User: The target is a polymerase nucleotidyl transferase domain-containing protein from Sulfolobales.

Target sequence: MVKSKSAIESQKRMEELVRDTVYRLNERFPLREVYVFGSRARGDYKDTSDIDLIFVVDGMKDVGIIERMEAISPFIRGDVDFVVISPEEKEGHKLMKGARKVWGRGEGFLGLPVDRSD

Starting binder: SEEEKVKELKALIRRAMLQWGYAVEGLSREEKIEIMKKIIKRVTELIAENIKNREYIEELMEYLKSMIEEYAPENAEVLIKYMLEAREKYIDNQ

Predicted structure:
Amino acid sequence: MVKSKSAIESQKRMEELVRDTVYRLNERFPLREVYVFGSRARGDYKDTSDIDLIFVVDGMKDVGIIERMEAISPFIRGDVDFVVISPEEKEGHKLMKGARKVWGRGEGFLGLPVDRSD
Amino acid sequence: SEEEKVKELKALIRRAMLQWGYAVEGLSREEKIEIMKKIIKRVTELIAENIKNREYIEELMEYLKSMIEEYAPENAEVLIKYMLEAREKYIDNQ
Repeated sequence: MVKSKSAIESQKRMEELVRDTVYRLNERFPLREVYVFGSRARGDYKDTSDIDLIFVVDGMKDVGIIERMEAISPFIRGDVDFVVISPEEKEGHKLMKGARKVWGRGEGFLGLPVDRSD
Repeated sequence: SEEEKVKELKALIRRAMLQWGYAVEGLSREEKIEIMKKIIKRVTELIAENIKNREYIEELMEYLKSMIEEYAPENAEVLIKYMLEAREKYIDNQ
């Protein structure tokens, strides 16, 4: 499958969006890791596809769903859907299957998946 | 502006529903309902705190209802009833 120029350009724009989002969140929260899931993790995205992220944030274990969203949402811009989990929730979380790490504390930005081998 | 706040609140609702869907998988019906009620209560409070325009309030309440129906169709009647009670308590009686 060959990606269109429009899809490749969309992926680059999404990389910039993710990088900006990560830097903004990391200034305010103990952000450990960021993963992409969904179509952009699989590499079968389209130029109109949203980007789906998992934010792994220390200290969220006892924080309810709406409170997590209230804390994080002010720092999110653009067409980003996300979930927020604690490091303790990673093992066994069904979204982690197929998710691809795109940033890690101490590792920096690792990039979005560009293509995958068939 | 309130128009911007409406957009932000809709995004908050959508994201909360997305995470609810993943978080409640495998839980009992009662646990799913109780977690959603907490979301509904807080969203209703946020609408009351941030929106004065009645047409925007109606727009947000209809959006919340549609998201309940989309994400929790099996329990929609109970949850919509709760939503209307929360609206009365936190919006209409303020």

Reply: All structures and outcomes discussed here are computed predictions, not measurements.

User: Trial 1 changes the binder's arginine 14 to phenylalanine and leucine 46 to methionine. What happens?

Reply: Arg14 forms a salt bridge with target Asp81, and Leu46 rests against target Glu70. The predicted effect is strongly negative, with no reliable placement of the binder. Losing the charge pair may be responsible, but the edits are not tested separately. The starting binder remains the working design.

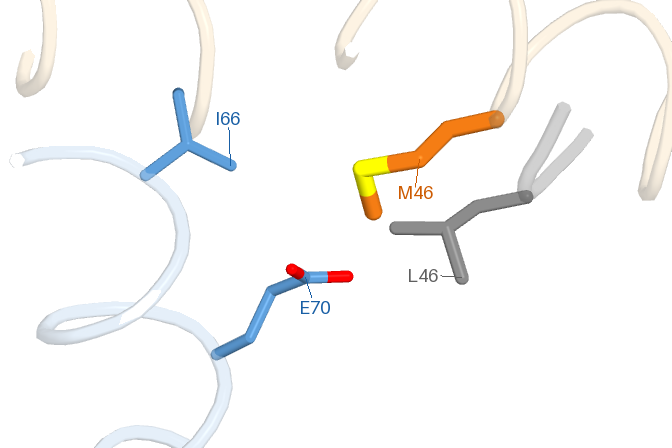
Leucine 46 to methionine, with the old side chain gray, the new one orange, and target Ile66 and Glu70 blue. Only one of the repeated predictions is pictured each time, with dashes for its possible hydrogen bonds; the description keeps to bonds found in a majority of the models.

User: What about glutamine 19 to leucine with glutamate 25 to aspartate?

Reply: Gln19 touches target Ile65, Met69 and Val83 and hydrogen-bonds to the Val84 backbone, while Glu25 pairs with target Lys94. The modelled interface deteriorates sharply, leaving the binder's position uncertain, and both edits are dropped. Leucine's side chain cannot make that hydrogen bond, though the shorter aspartate may also contribute.

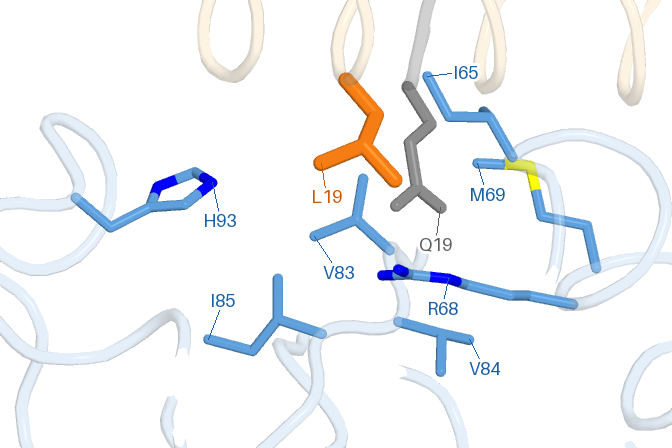
Glutamine 19 to leucine, near target Ile65, Met69, Val83 and Val84.

User: And arginine 42 to histidine?

Reply: Arg42, on helix 2, lies against target Ile66 and forms a salt bridge with Glu70. The edit is predicted to destabilize the complex greatly and is discarded. No dependable arrangement emerges, probably because histidine is too short and too rarely charged to replace arginine.

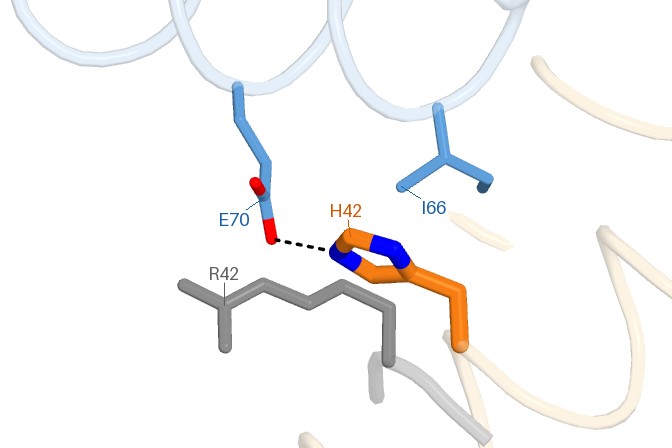
Arginine 42 to histidine, beside target Ile66 and Glu70.

User: Trial 4 combines alanine 16 to glycine and isoleucine 35 to glutamate.

Reply: Ala16 grazes target Ile65, Ile66 and Met69, and Ile35 grazes Ile65. The predicted effect is positive, so both edits enter the working design. Gly16 keeps those light contacts, while Glu35 has no lasting one. Binder Arg15 gains a salt bridge to target Asp81, Leu18 meets target Phe37, and Arg42 meets target Glu67, although Glu25 loses its salt bridge. Less bulk may let the helices settle differently, but neither edit can be credited alone.

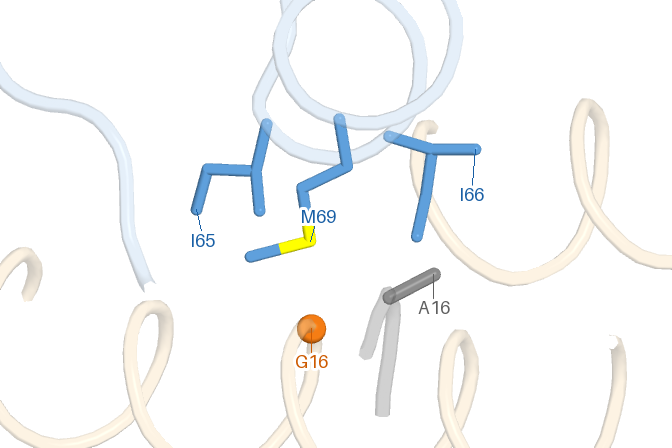
Alanine 16 to glycine, facing target Ile65, Ile66 and Met69.

User: How do arginine 15 to alanine and glutamate 25 to serine fare?

Reply: Arg15 touches target Met69 and Phe82, hydrogen-bonds to the Val80 backbone and pairs with Asp81. Glu25 touches target Lys94. The modelled interface deteriorates severely, and neither edit is kept. Both new residues only brush the target, and Arg42 loses target Glu67. Removing arginine's many interactions is the likelier cause.

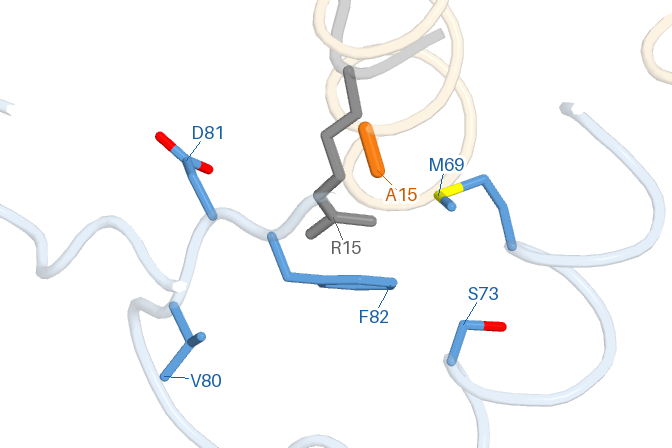
Arginine 15 to alanine, near target Met69, Val80, Asp81 and Phe82.

User: What of glutamate 25 to glutamine with leucine 46 to isoleucine?

Reply: The old residues touch target Lys94 and Glu70, respectively. The predicted effect is about neutral, and the working design stands. Both contacts persist, suggesting that neither the charge at 25 nor the exact branching at 46 is essential.

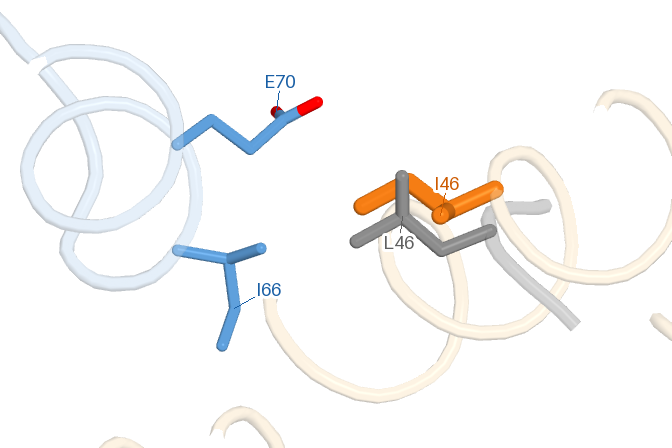
Leucine 46 to isoleucine, beside target Ile66 and Glu70.

User: Trial 7 is arginine 42 to valine.

Reply: Arg42 now contacts target Ile66 and Glu67 while pairing with Glu70. The predicted effect is strongly negative, so arginine stays. Valine retains only Ile66, which suggests that hydrophobic contact cannot substitute for reach and charge here.

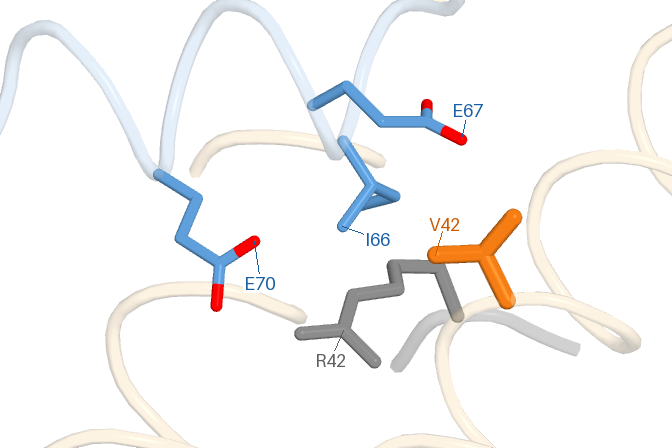
Arginine 42 to valine, with target Ile66, Glu67 and Glu70.

User: And tyrosine 22 to phenylalanine plus leucine 46 to tyrosine?

Reply: Tyr22 rests on target Leu95, and Leu46 on target Glu70. The pair is predicted to destabilize the complex and is dropped. The binder shifts: Phe22 touches target Val83, Ile85, Glu89, His93 and Leu95, with a backbone hydrogen bond to His93, while Tyr46 only skims Glu70. Despite other gains, binder Leu12 loses target Ile66, and Arg15 loses target Met69 and its Asp81 salt bridge. Those losses may outweigh the new contacts.

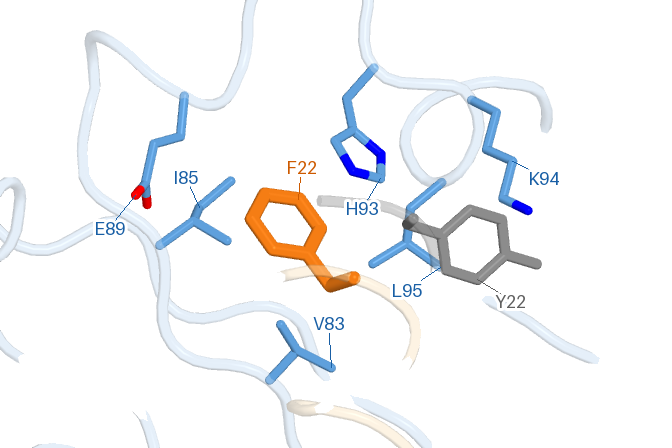
Tyrosine 22 to phenylalanine, among target Val83, Ile85, His93 and Leu95.

User: What if tyrosine 22 to phenylalanine comes with isoleucine 39 to arginine?

Reply: Tyr22 touches target Leu95, and Ile39 sits against target Ile66. The modelled interface deteriorates greatly, with no trustworthy placement, so neither edit carries forward. A long, charged side chain may suit Ile66 poorly, though phenylalanine could share the blame.

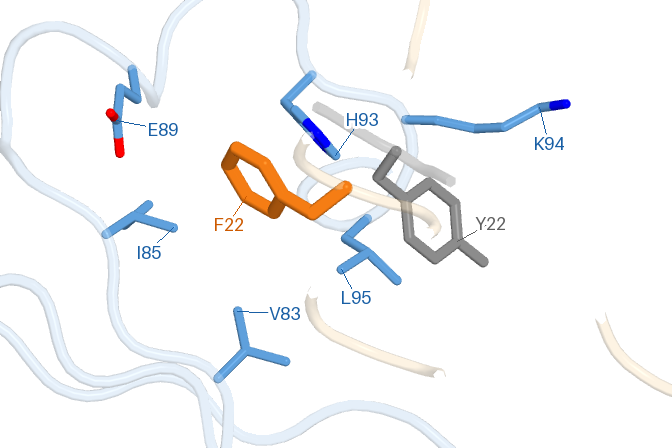
Tyrosine 22 to phenylalanine, near target His93, Lys94 and Leu95.

User: Trial 10 changes arginine 42 to lysine.

Reply: Arg42 touches target Ile66 and Glu67 and pairs with Glu70. The predicted effect is negative, though less so than with histidine or valine, and arginine stays. Lysine keeps all these contacts, so they do not explain the decline. Arginine's broader charged group may engage Glu70 better.

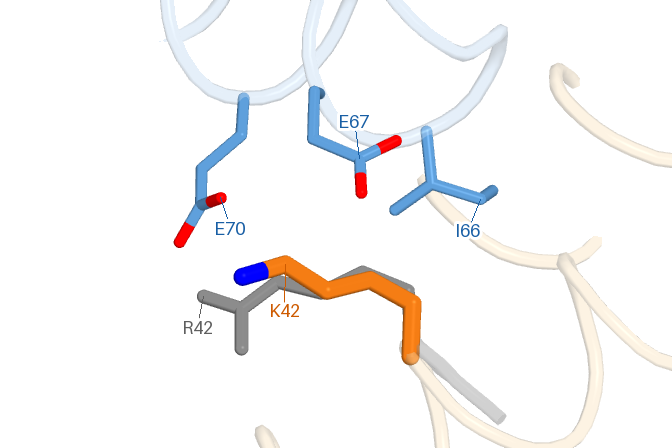
Arginine 42 to lysine, with target Ile66, Glu67 and Glu70.

User: What does alanine 23 to aspartate do?

Reply: Ala23, on helix 1, lightly touches target Ile65 and His93. The edit is predicted to stabilize the complex and joins the working design. Asp23 hydrogen-bonds to His93, which plausibly explains the gain. Binder Leu12, Arg15 and Tyr22 also pick up target Glu70, Ser73 and Phe37, respectively, while Arg15 loses its salt bridge and Leu18 leaves Phe37.

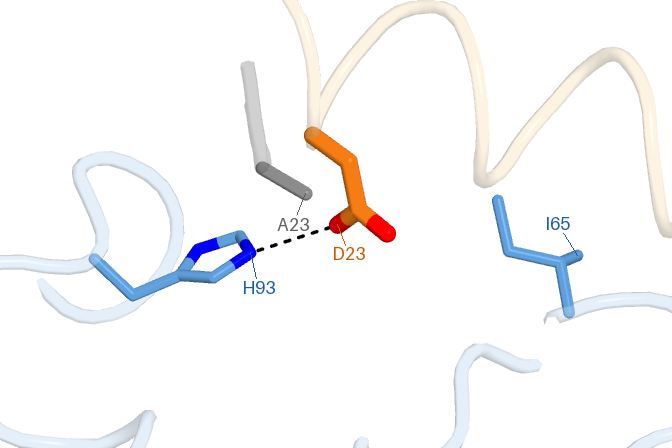
Alanine 23 to aspartate, near target Ile65 and His93.

User: And isoleucine 39 to valine?

Reply: Ile39 lies against target Ile65 and Ile66. The modelled interface is essentially unchanged, and isoleucine is retained. Valine reaches both partners, so a slightly smaller hydrophobic side chain seems sufficient.

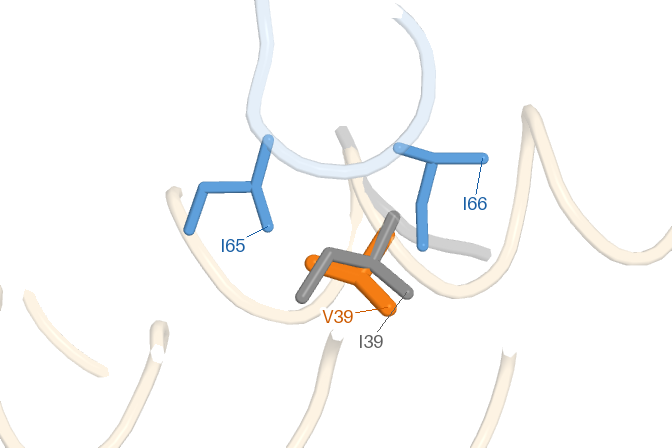
Isoleucine 39 to valine, beside target Ile65 and Ile66.

User: Trial 13 pairs leucine 18 to arginine with glutamate 25 to alanine.

Reply: Leu18 touches target Asp81, and the loop residue Glu25 by now has no persistent contact. The modelled interface improves, and the working design takes both edits. Arg18 forms salt bridges with target Asp52 and Asp81, while Ala25 grazes target Lys94. Binder Arg15 trades target Ser73 for Asp81, and Tyr22 gains target Val83. Placing positive charge at this acidic patch is the likely benefit, although that edit is not isolated.

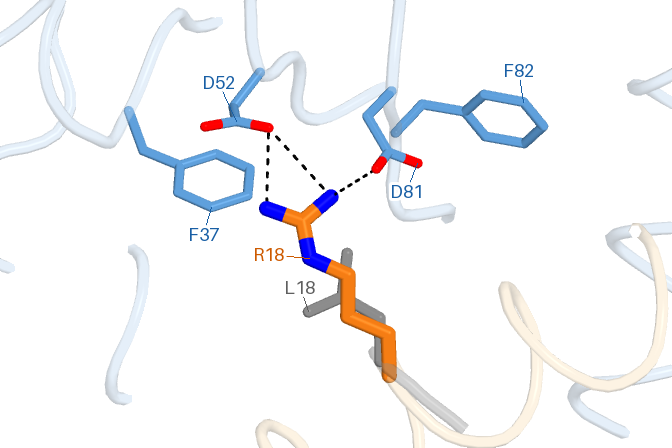
Leucine 18 to arginine, near target Phe37, Asp52, Asp81 and Phe82.

User: How about glutamate 62 to asparagine and glutamate 88 to lysine?

Reply: These residues, on helices 3 and 4, make no sustained target contact. The predicted effect is neutral, and neither edit is kept. The replacements do not engage the target either, which probably explains it.

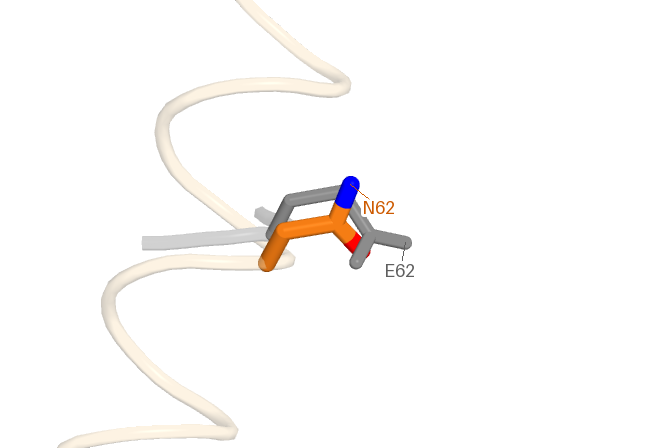
Glutamate 62 to asparagine, with no target residue close enough to show.

User: What happens with glutamine 19 to histidine?

Reply: Gln19 still touches target Ile65, Met69 and Val83 and bonds to the Val84 backbone. The edit is predicted to destabilize the complex, so glutamine stays. Histidine preserves those contacts, but binder Leu12 loses target Glu70 and Arg15 loses its salt bridge. The bulkier ring may nudge helix 1.

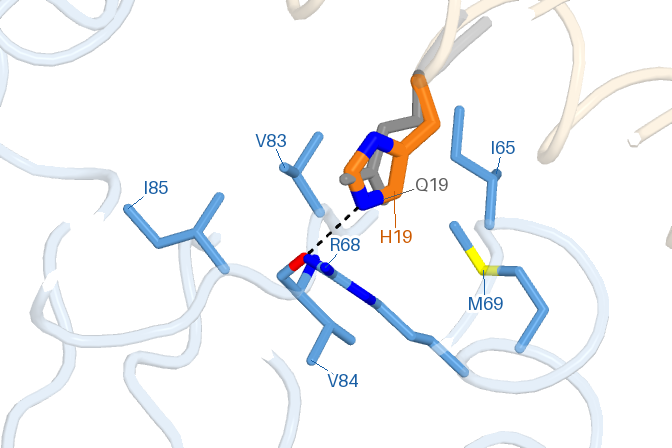
Glutamine 19 to histidine, among target Ile65, Met69, Val83 and Val84.

User: And glutamate 8 to leucine?

Reply: Glu8, on helix 1, has no regular partner on the target. The modelled interface holds about level, and the edit is not adopted. Leucine finds no partner either, so it presumably adds little.

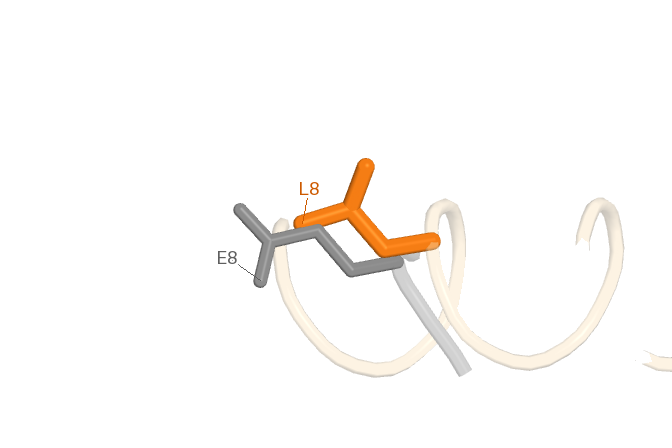
Glutamate 8 to leucine, with no target residue near enough to draw.

User: Trial 17 is lysine 41 to glutamate.

Reply: Lys41, on helix 2, makes no lasting target contact. The predicted effect is negligible, leaving the working design as it is. Glu41 makes none either, which may be why reversing the charge is tolerated.

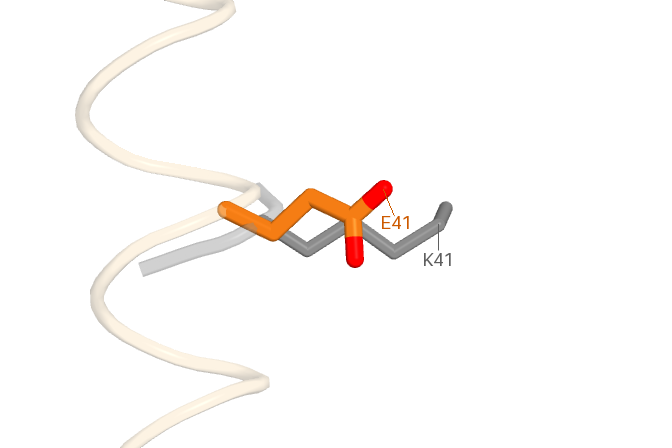
Lysine 41 to glutamate, with no target residue in range.

User: Which design is best overall?

Reply: The best is this working design: SEEEKVKELKALIRRGMRQWGYDVAGLSREEKIEEMKKIIKRVTELIAENIKNREYIEELMEYLKSMIEEYAPENAEVLIKYMLEAREKYIDNQ

It carries Gly16, Arg18, Asp23, Ala25 and Glu35. Its interface is confidently modelled, and the predicted effect relative to the start is strongly positive.

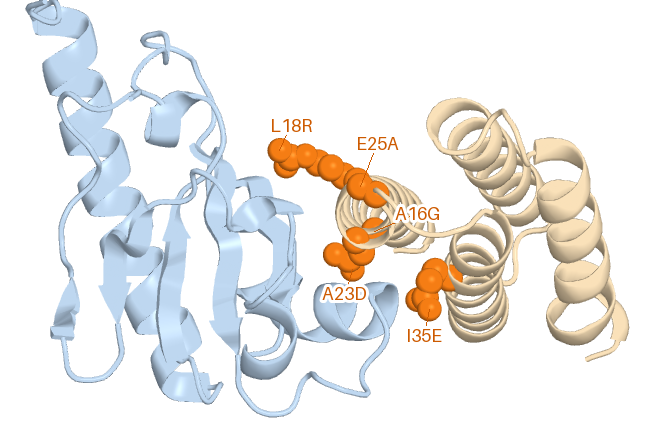
The final complex, with the target pale blue, the binder pale orange and side chains that differ from the start as orange spheres.

User: What does this target want from a binder?

Reply: On binder helix 1, the predictions favor arginines at 15 and 18 facing target Asp81, with Arg18 also reaching target Asp52. They favor glutamine at 19 for the target's Val84 backbone and aspartate at 23 for its His93. Binder Tyr22 supplies an aromatic ring against target Phe37, Val83 and Leu95.

Around target Ile66, they favor hydrophobic side chains at binder 12, 39 and 43. Target Glu70 is best served by arginine at 42, with leucine or isoleucine at 46 alongside. Binder positions 8, 25, 41, 62 and 88 appear more tolerant.

The predictions argue against replacing Arg42 or Gln19, even with residues that keep their contacts. Less certainly, because these edits come in pairs, they also disfavor removing Arg14, Arg15 or the Tyr22 hydroxyl, putting a charge at 39, or placing a large ring at 46.